# Nanobody edits against a bacterial PA14 domain protein

The target was a bacterial PA14 domain-containing protein, possibly represented here by a single domain.

Target sequence: MIEWFALDLKGFFSLPADVVPGDYQFAFASDDGAILDLDGKTVLNHDGHHHTTWKCASQPVSLKAGDKLPMRIRYFQGPRVEIALQLFWRSWSQKSKPCDGSSKAQFEIVPAEAFSH

Starting nanobody: QVQLQESGGGLVQAGGSLRLSCAASGRTSSILLMGWFRQAPGKEREFVATVNWDDGSIVYADFVKGRFTLSRDNAKNMVYLQMNSLKPEDTAVYYCGALPKDSPGPFRLSNWYWGQGTQVTVSS

Predicted complex (target, then binder):
């Protein structure tokens, strides 16, 4: 019976080989809260006790080919029936599009190959 | 649909210069990004430089900083890559690429239109 838990995941983020360098917007869809740090900076803070909701970063992350950025994800789960954590991204040029999972938002899930330990 | 035509490649001695040109035709009003990639034999296609058509911002790969300059002519739907101080390791096929505005998510290469490529050979 687990009502509360937290994860502190550390690793590296690298731009996938098939993605062009540039400015990107990260977003969480999480239940409950999640925080993403890249290169020692908090880039996305969706902390709090909530249903699965979206939070989009208010600042871009500039990504370059060959970067291997230290990454930290802190995930928090309160007493709820659902557990959800998904990390999405899109180009920063799309930042004014909806912050949700709709097709108009044009977010894609960050692929597993971007993460390493 | 966007079609891309590169020109300006060739053989040049180390230290020399070349200017590559890329002309876009077709549905050019839908372009978000346009720019250059390169591919040496036995290697993966490598980002060189792009310009964002909406805001004019330019991104360069670190290895070309200070040597290559990307520019554009919006009226002609052209981009240019001025390559100076060329080195033998710059030898590659250079591809012009364009990304449509309606492409989903990140700037994945599979969503790009590509030209046929132009060979750049830098001799020592």
């Amino acid at each position: 019976m687990i009502e509360w838990f937290a994860l502190d995941l550390k690793g590296f983020f690298s731009l996938p080989a098939d993605v062009v360098p540039g400015d990107y917007q990260f977003a969480f869809a999480s239940d409950d809260g999640a925080i993403l740090d890249l290169d020692g900076k908090t880039v996305l803070n969706h902390d709090g006790h909530h249903h699965t909701t979206w939070k989009c970063a208010s600042q871009p992350v500039s990504l370059k080919a060959g970067d291997k950025l230290p990454m930290r994800i802190r995930y928090f789960q309160g007493p709820r029936v659902e557990i959800a954590l998904q990390l999405f991204w899109r180009s920063w040029s799309q930042k004014s599009k909806p912050c949700d999972g709709s097709s108009k938002a044009q977010f894609e899930i960050v692929p597993a190959e971007a993460f390493s330990h | 649909q966007v079609q891309l035509q590169e020109s300006g490649g060739g053989l040049v001695q180390a230290g020399g210069s070349l200017r590559l040109s890329c002309a876009a035709s077709g549905r050019t009003s839908s372009i978000l990004l346009m720019g250059w990639f390169r591919q040496a034999p036995g290697k993966e296609r490598e980002f060189v430089a792009t310009v964002n058509w909406d805001d004019g911002s330019i991104v360069y790969a670190d290895f070309v900083k200070g040597r290559f300059t990307l520019s554009r002519d919006n009226a002609k739907n052209m981009v240019y890559l001025q390559m100076n101080s060329l080195k033998p390791e710059d030898t590659a096929v250079y591809y012009c690429g364009a990304l449509p505005k309606d492409s989903p998510g990140p700037f994945r290469l599979s969503n790009w239109y590509w030209g046929q490529g132009t060979q750049v050979t830098v001799s020592s």

The site combined target strand residues Tyr24 and Trp89 to Ser91 with loops bearing Ala17 to Pro21, Lys64, Ser93, Gln94, Gln106 and Glu108. The nanobody met it through its framework and CDR3 loop. Numbering is sequential along each chain, and edited residues always belong to the binder. All structures and binding outcomes were predicted from modelled interfaces, and none was measured.

## 1. Position 109

The first variant put asparagine in place of Leu109, which lay against target Asp18 and shared a backbone hydrogen bond with it. It was predicted to bind worse than the starting design and had no reliable pose. Asparagine may have offered too little nonpolar surface.

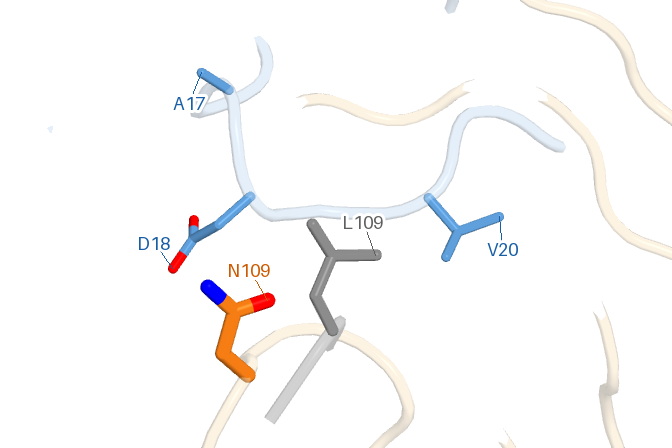
Asparagine in place of Leu109 near target Ala17, Asp18 and Val20, with the old side chain gray, the new orange and the target blue. In every panel, a dashed line is a polar contact in that particular model; a bond that most other predictions lack is treated as absent in the text.

## 2. Positions 105 and 106

Tyrosines went in place of Gly105, backbone-bonded to target Ser91 and Gln106, and Pro106, nestled against target Val19, Tyr24, Trp89 and Glu108. Computed binding went down sharply, and the pose was uncertain. Two large rings probably crowded this close-fitting turn.

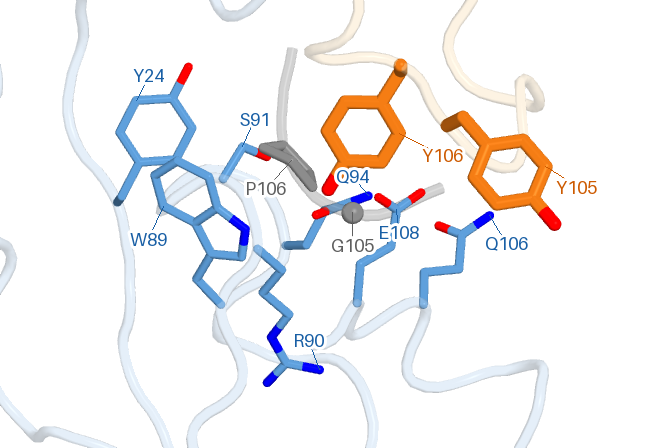
Tyrosines at 105 and 106, overlaid on the earlier pose near target Tyr24, Trp89 and Ser91.

## 3. Positions 104 and 107

This variant had tyrosine in place of Pro104, which grazed target Gln94, Gln106 and Glu108, and arginine in place of Phe107, which touched target Val20 and Ser91 and bonded to the Val20 backbone. It ranked lower, without a dependable pose. Added bulk or a charge beside valine could have been responsible.

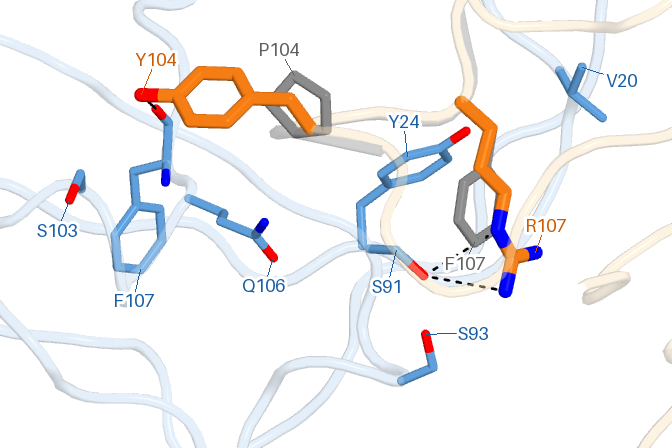
Tyrosine at 104 and arginine at 107 near target Val20, Tyr24, Ser91 and Gln106.

## 4. Position 104

Alanine in place of the lightly engaged Pro104 left predicted binding about the same. The methyl group rested on target Gln106, suggesting that the proline ring was dispensable.

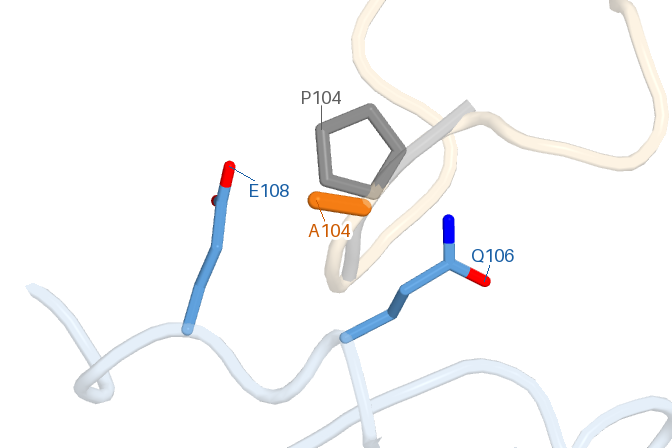
Alanine at 104 near target Gln106 and Glu108.

## 5. Positions 103 and 106

Tyrosine went in place of Ser103, whose backbone bonded to target Gln94, and tryptophan in place of Pro106, beside target Tyr24 and Trp89. The variant came out behind in the prediction and could not be placed confidently. Crowding was again plausible, though neither edit was isolated.

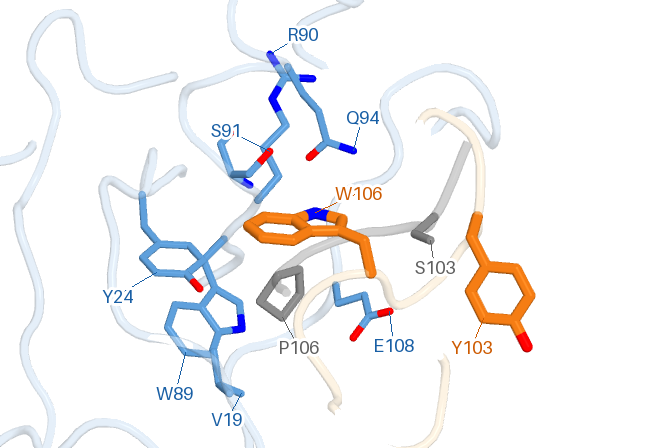
Tyrosine at 103 and tryptophan at 106, overlaid on the earlier pose near target Tyr24, Trp89 and Gln94.

## 6. Position 106

Alanine in place of Pro106 shrank the side chain meeting target Val19, Tyr24, Trp89 and Glu108. The ranking was essentially unchanged. Alanine made no lasting contact, and binder Asp62 lost its salt bridge to target Lys64, but binder Phe107 reached target Tyr24, perhaps compensating. The starting design remained the current lead.

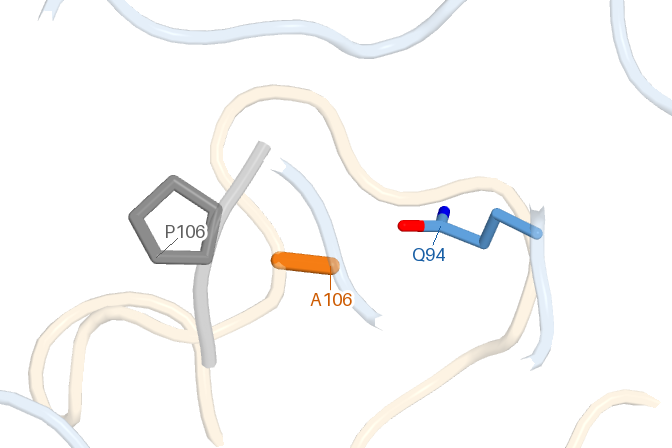
Alanine at 106 with target Gln94, the old binder overlaid on the new pose.

## 7. Position 107

The next edit put asparagine in place of Phe107, whose ring lay against target Val20 and Ser91. The variant was predicted to bind better and became the current lead. Asn107 kept the backbone bond and contact with Val20, hydrogen-bonded to Ser91, and both touched target Tyr24 and bonded to it through the backbone. Binder Leu32 also reached target Ser93. A compact amide apparently suited the nearby hydroxyls better than a phenyl ring.

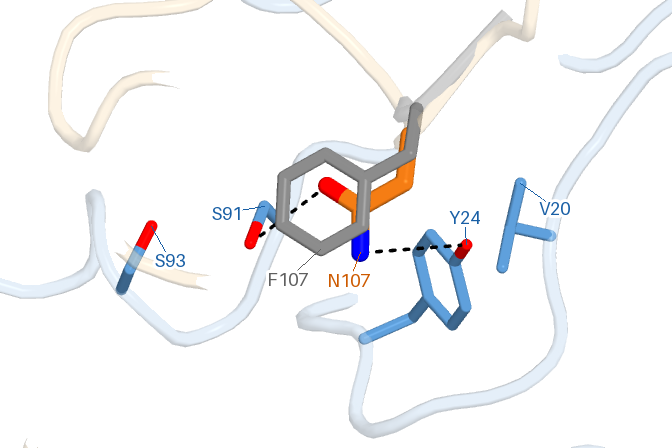
Asparagine at 107 among target Val20, Tyr24, Ser91 and Ser93.

## 8. Positions 53 and 108

Glycine went in place of Trp53, a CDR2 residue without steady target contact, and lysine in place of Arg108, which touched target Val19 and formed salt bridges with target Asp18 and Glu108. The predicted effect was positive, and both edits were carried forward. Gly53 made no steady contact either, and Lys108 kept only the Glu108 bridge. The contacts did not explain the gain, nor could either edit be credited alone.

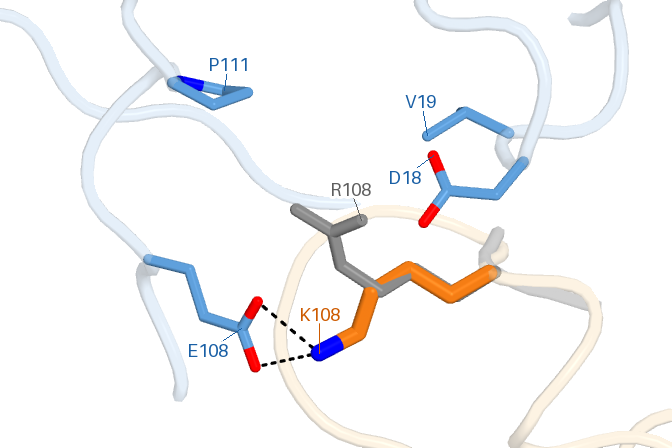
Lysine at 108 near target Asp18, Val19 and Glu108.

## 9. Position 109

Methionine was tried in place of Leu109, which now touched target Val20 as well as Asp18. Computed binding held level, and the current lead stood. Methionine preserved both contacts and the backbone bond, consistent with its similar size and hydrophobicity.

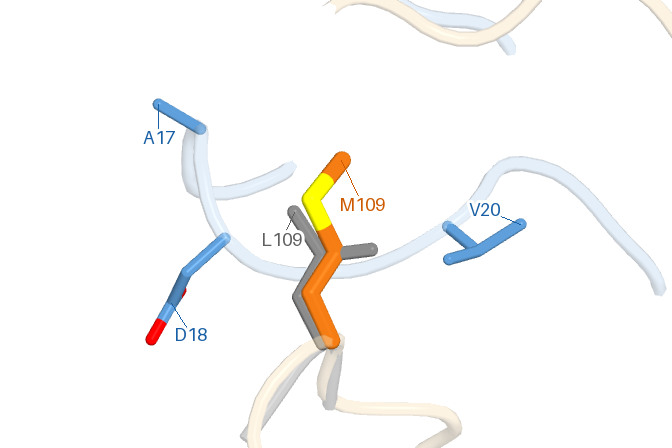
Methionine at 109 beside target Ala17, Asp18 and Val20.

## 10. Position 101

Arginine went in place of Lys101, which only brushed target Gln94. The predicted effect was neutral. Arginine skimmed target Gln94 and Lys97, so the position seemed peripheral.

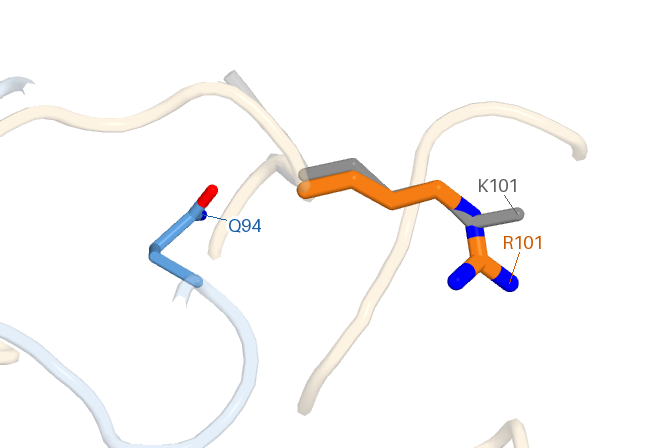
Arginine at 101 near target Gln94.

## 11. Position 107

Phenylalanine returned in place of Asn107, which hydrogen-bonded to target Val20, Tyr24 and Ser91. The variant ranked lower. The backbone bonds survived, but the Ser91 bond and Tyr24 packing disappeared, as did the contacts of binder Leu32 with target Ser93 and binder Leu109 with target Val20. This supported the inference that the amide helped seat the loop.

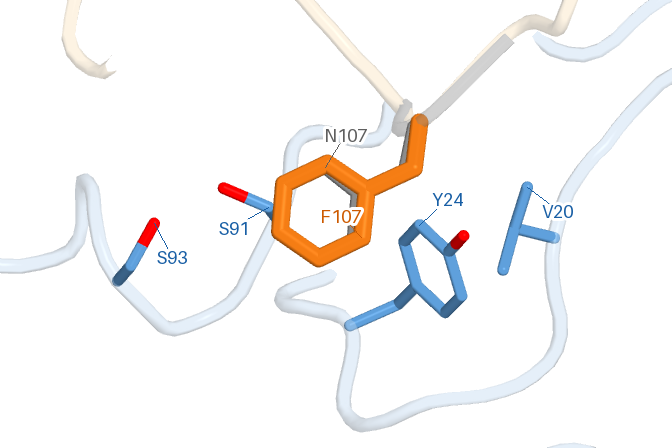
Phenylalanine at 107 among target Val20, Tyr24, Ser91 and Ser93.

## 12. Position 109

With glutamine in place of Leu109, the neighbor of target Asp18 and Val20, the variant tied with the current lead in the prediction. Glutamine kept the Asp18 interactions and traded Val20 contact for a hydrogen bond to the target Ala17 backbone. Its extra methylene may explain why it was tolerated when asparagine, in an earlier background, was not.

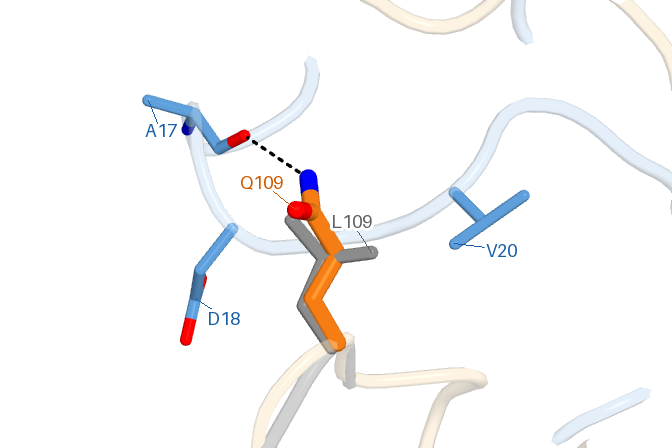
Glutamine at 109 beside target Ala17, Asp18 and Val20.

## 13. Positions 102 and 106

Threonine went in place of Asp102, whose backbone bonded to target Gln106, and tyrosine in place of Pro106, against target Val19, Tyr24, Trp89 and Glu108. The variant was predicted to bind far worse and lacked a trustworthy pose. Each variant with an aromatic at 106 had fallen behind, suggesting limited room, though each carried a second edit.

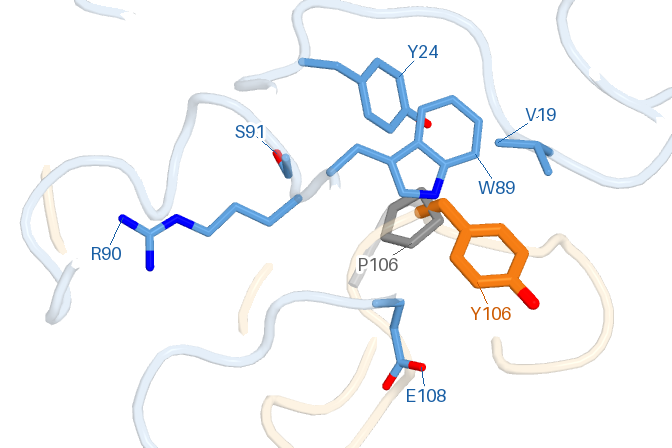
Tyrosine at 106 near target Val19, Tyr24, Trp89 and Glu108.

## 14. Positions 104 and 108

Leucines went in place of Pro104, now resting on target Gln106, and Lys108, paired with target Glu108. The predicted effect was strongly negative, with no clear pose. Leucine could not form the salt bridge, a likely cost, but bulk at 104 may also have mattered.

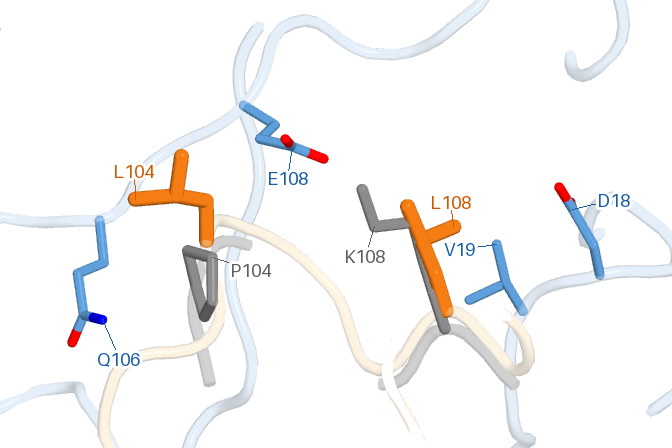
Leucines at 104 and 108 near target Asp18, Val19, Gln106 and Glu108.

## 15. Position 102

Serine in place of Asp102, the hydrogen-bond partner of target Gln106, made little difference to computed binding. The bond persisted, presumably because it used the binder's backbone and needed no carboxylate.

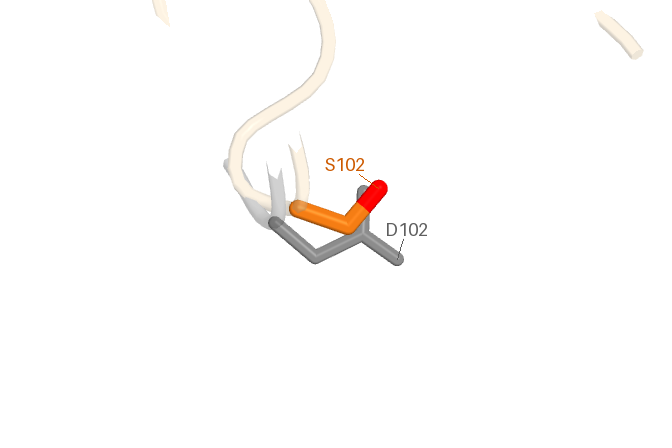
Serine at 102, with no target residue close enough to be drawn.

## 16. Position 112

Phenylalanine went in place of Trp112, which leaned on target Val20. The variant came out ahead in the prediction and became the current lead. Phe112 kept that contact, while binder Asn107 lost its backbone bond to target Tyr24. The smaller ring may have fitted the valine more easily, but the contacts alone did not account for the improvement.

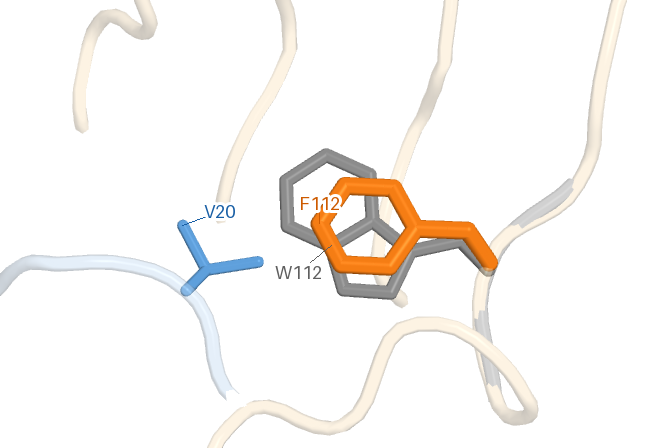
Phenylalanine at 112 beside target Val20.

## 17. Position 102

Glutamine was put in place of Asp102, still backbone-bonded to target Gln106. The variant ranked about level and was not kept. Glutamine bonded to target Lys97 instead, apparently an even exchange.

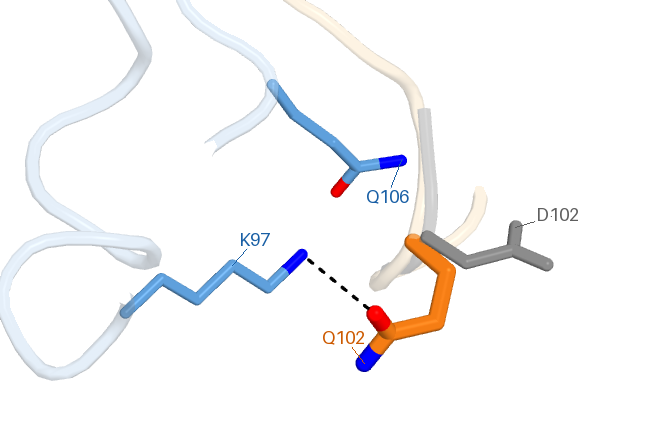
Glutamine at 102 near target Lys97 and Gln106.

## What the predictions favored

The best design came from variant 16 and carried Gly53, Asn107, Lys108 and Phe112. It ranked far above the start, with a confidently modelled interface.

Final sequence: QVQLQESGGGLVQAGGSLRLSCAASGRTSSILLMGWFRQAPGKEREFVATVNGDDGSIVYADFVKGRFTLSRDNAKNMVYLQMNSLKPEDTAVYYCGALPKDSPGPNKLSNFYWGQGTQVTVSS

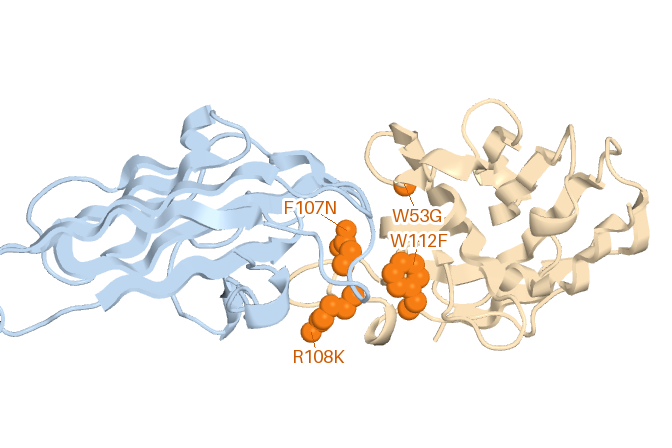
The final complex, with the target pale blue, the binder pale orange and changed side chains as orange spheres.

The predictions favored a hydrophobic surround for target Val20, supplied by binder Phe37, Phe47, Leu109 and Phe112, with phenylalanine preferred to tryptophan at 112. CDR3 held on largely through backbone bonds, notably from Gly105, Asn107 and Leu109. Binder position 107 favored asparagine over phenylalanine beside target Tyr24 and Ser91. The best design also paired binder Lys108 with target Glu108, and binder Asp62 with target Lys64.

Proline or alanine sufficed at binder positions 104 and 106, and leucine, methionine or glutamine at 109, while 101 and 102 tolerated the polar replacements tried singly. The predictions argued against asparagine at 109 and, on the weaker evidence of paired edits, against bulky residues at 103 to 106, arginine at 107 and loss of the positive charge at 108.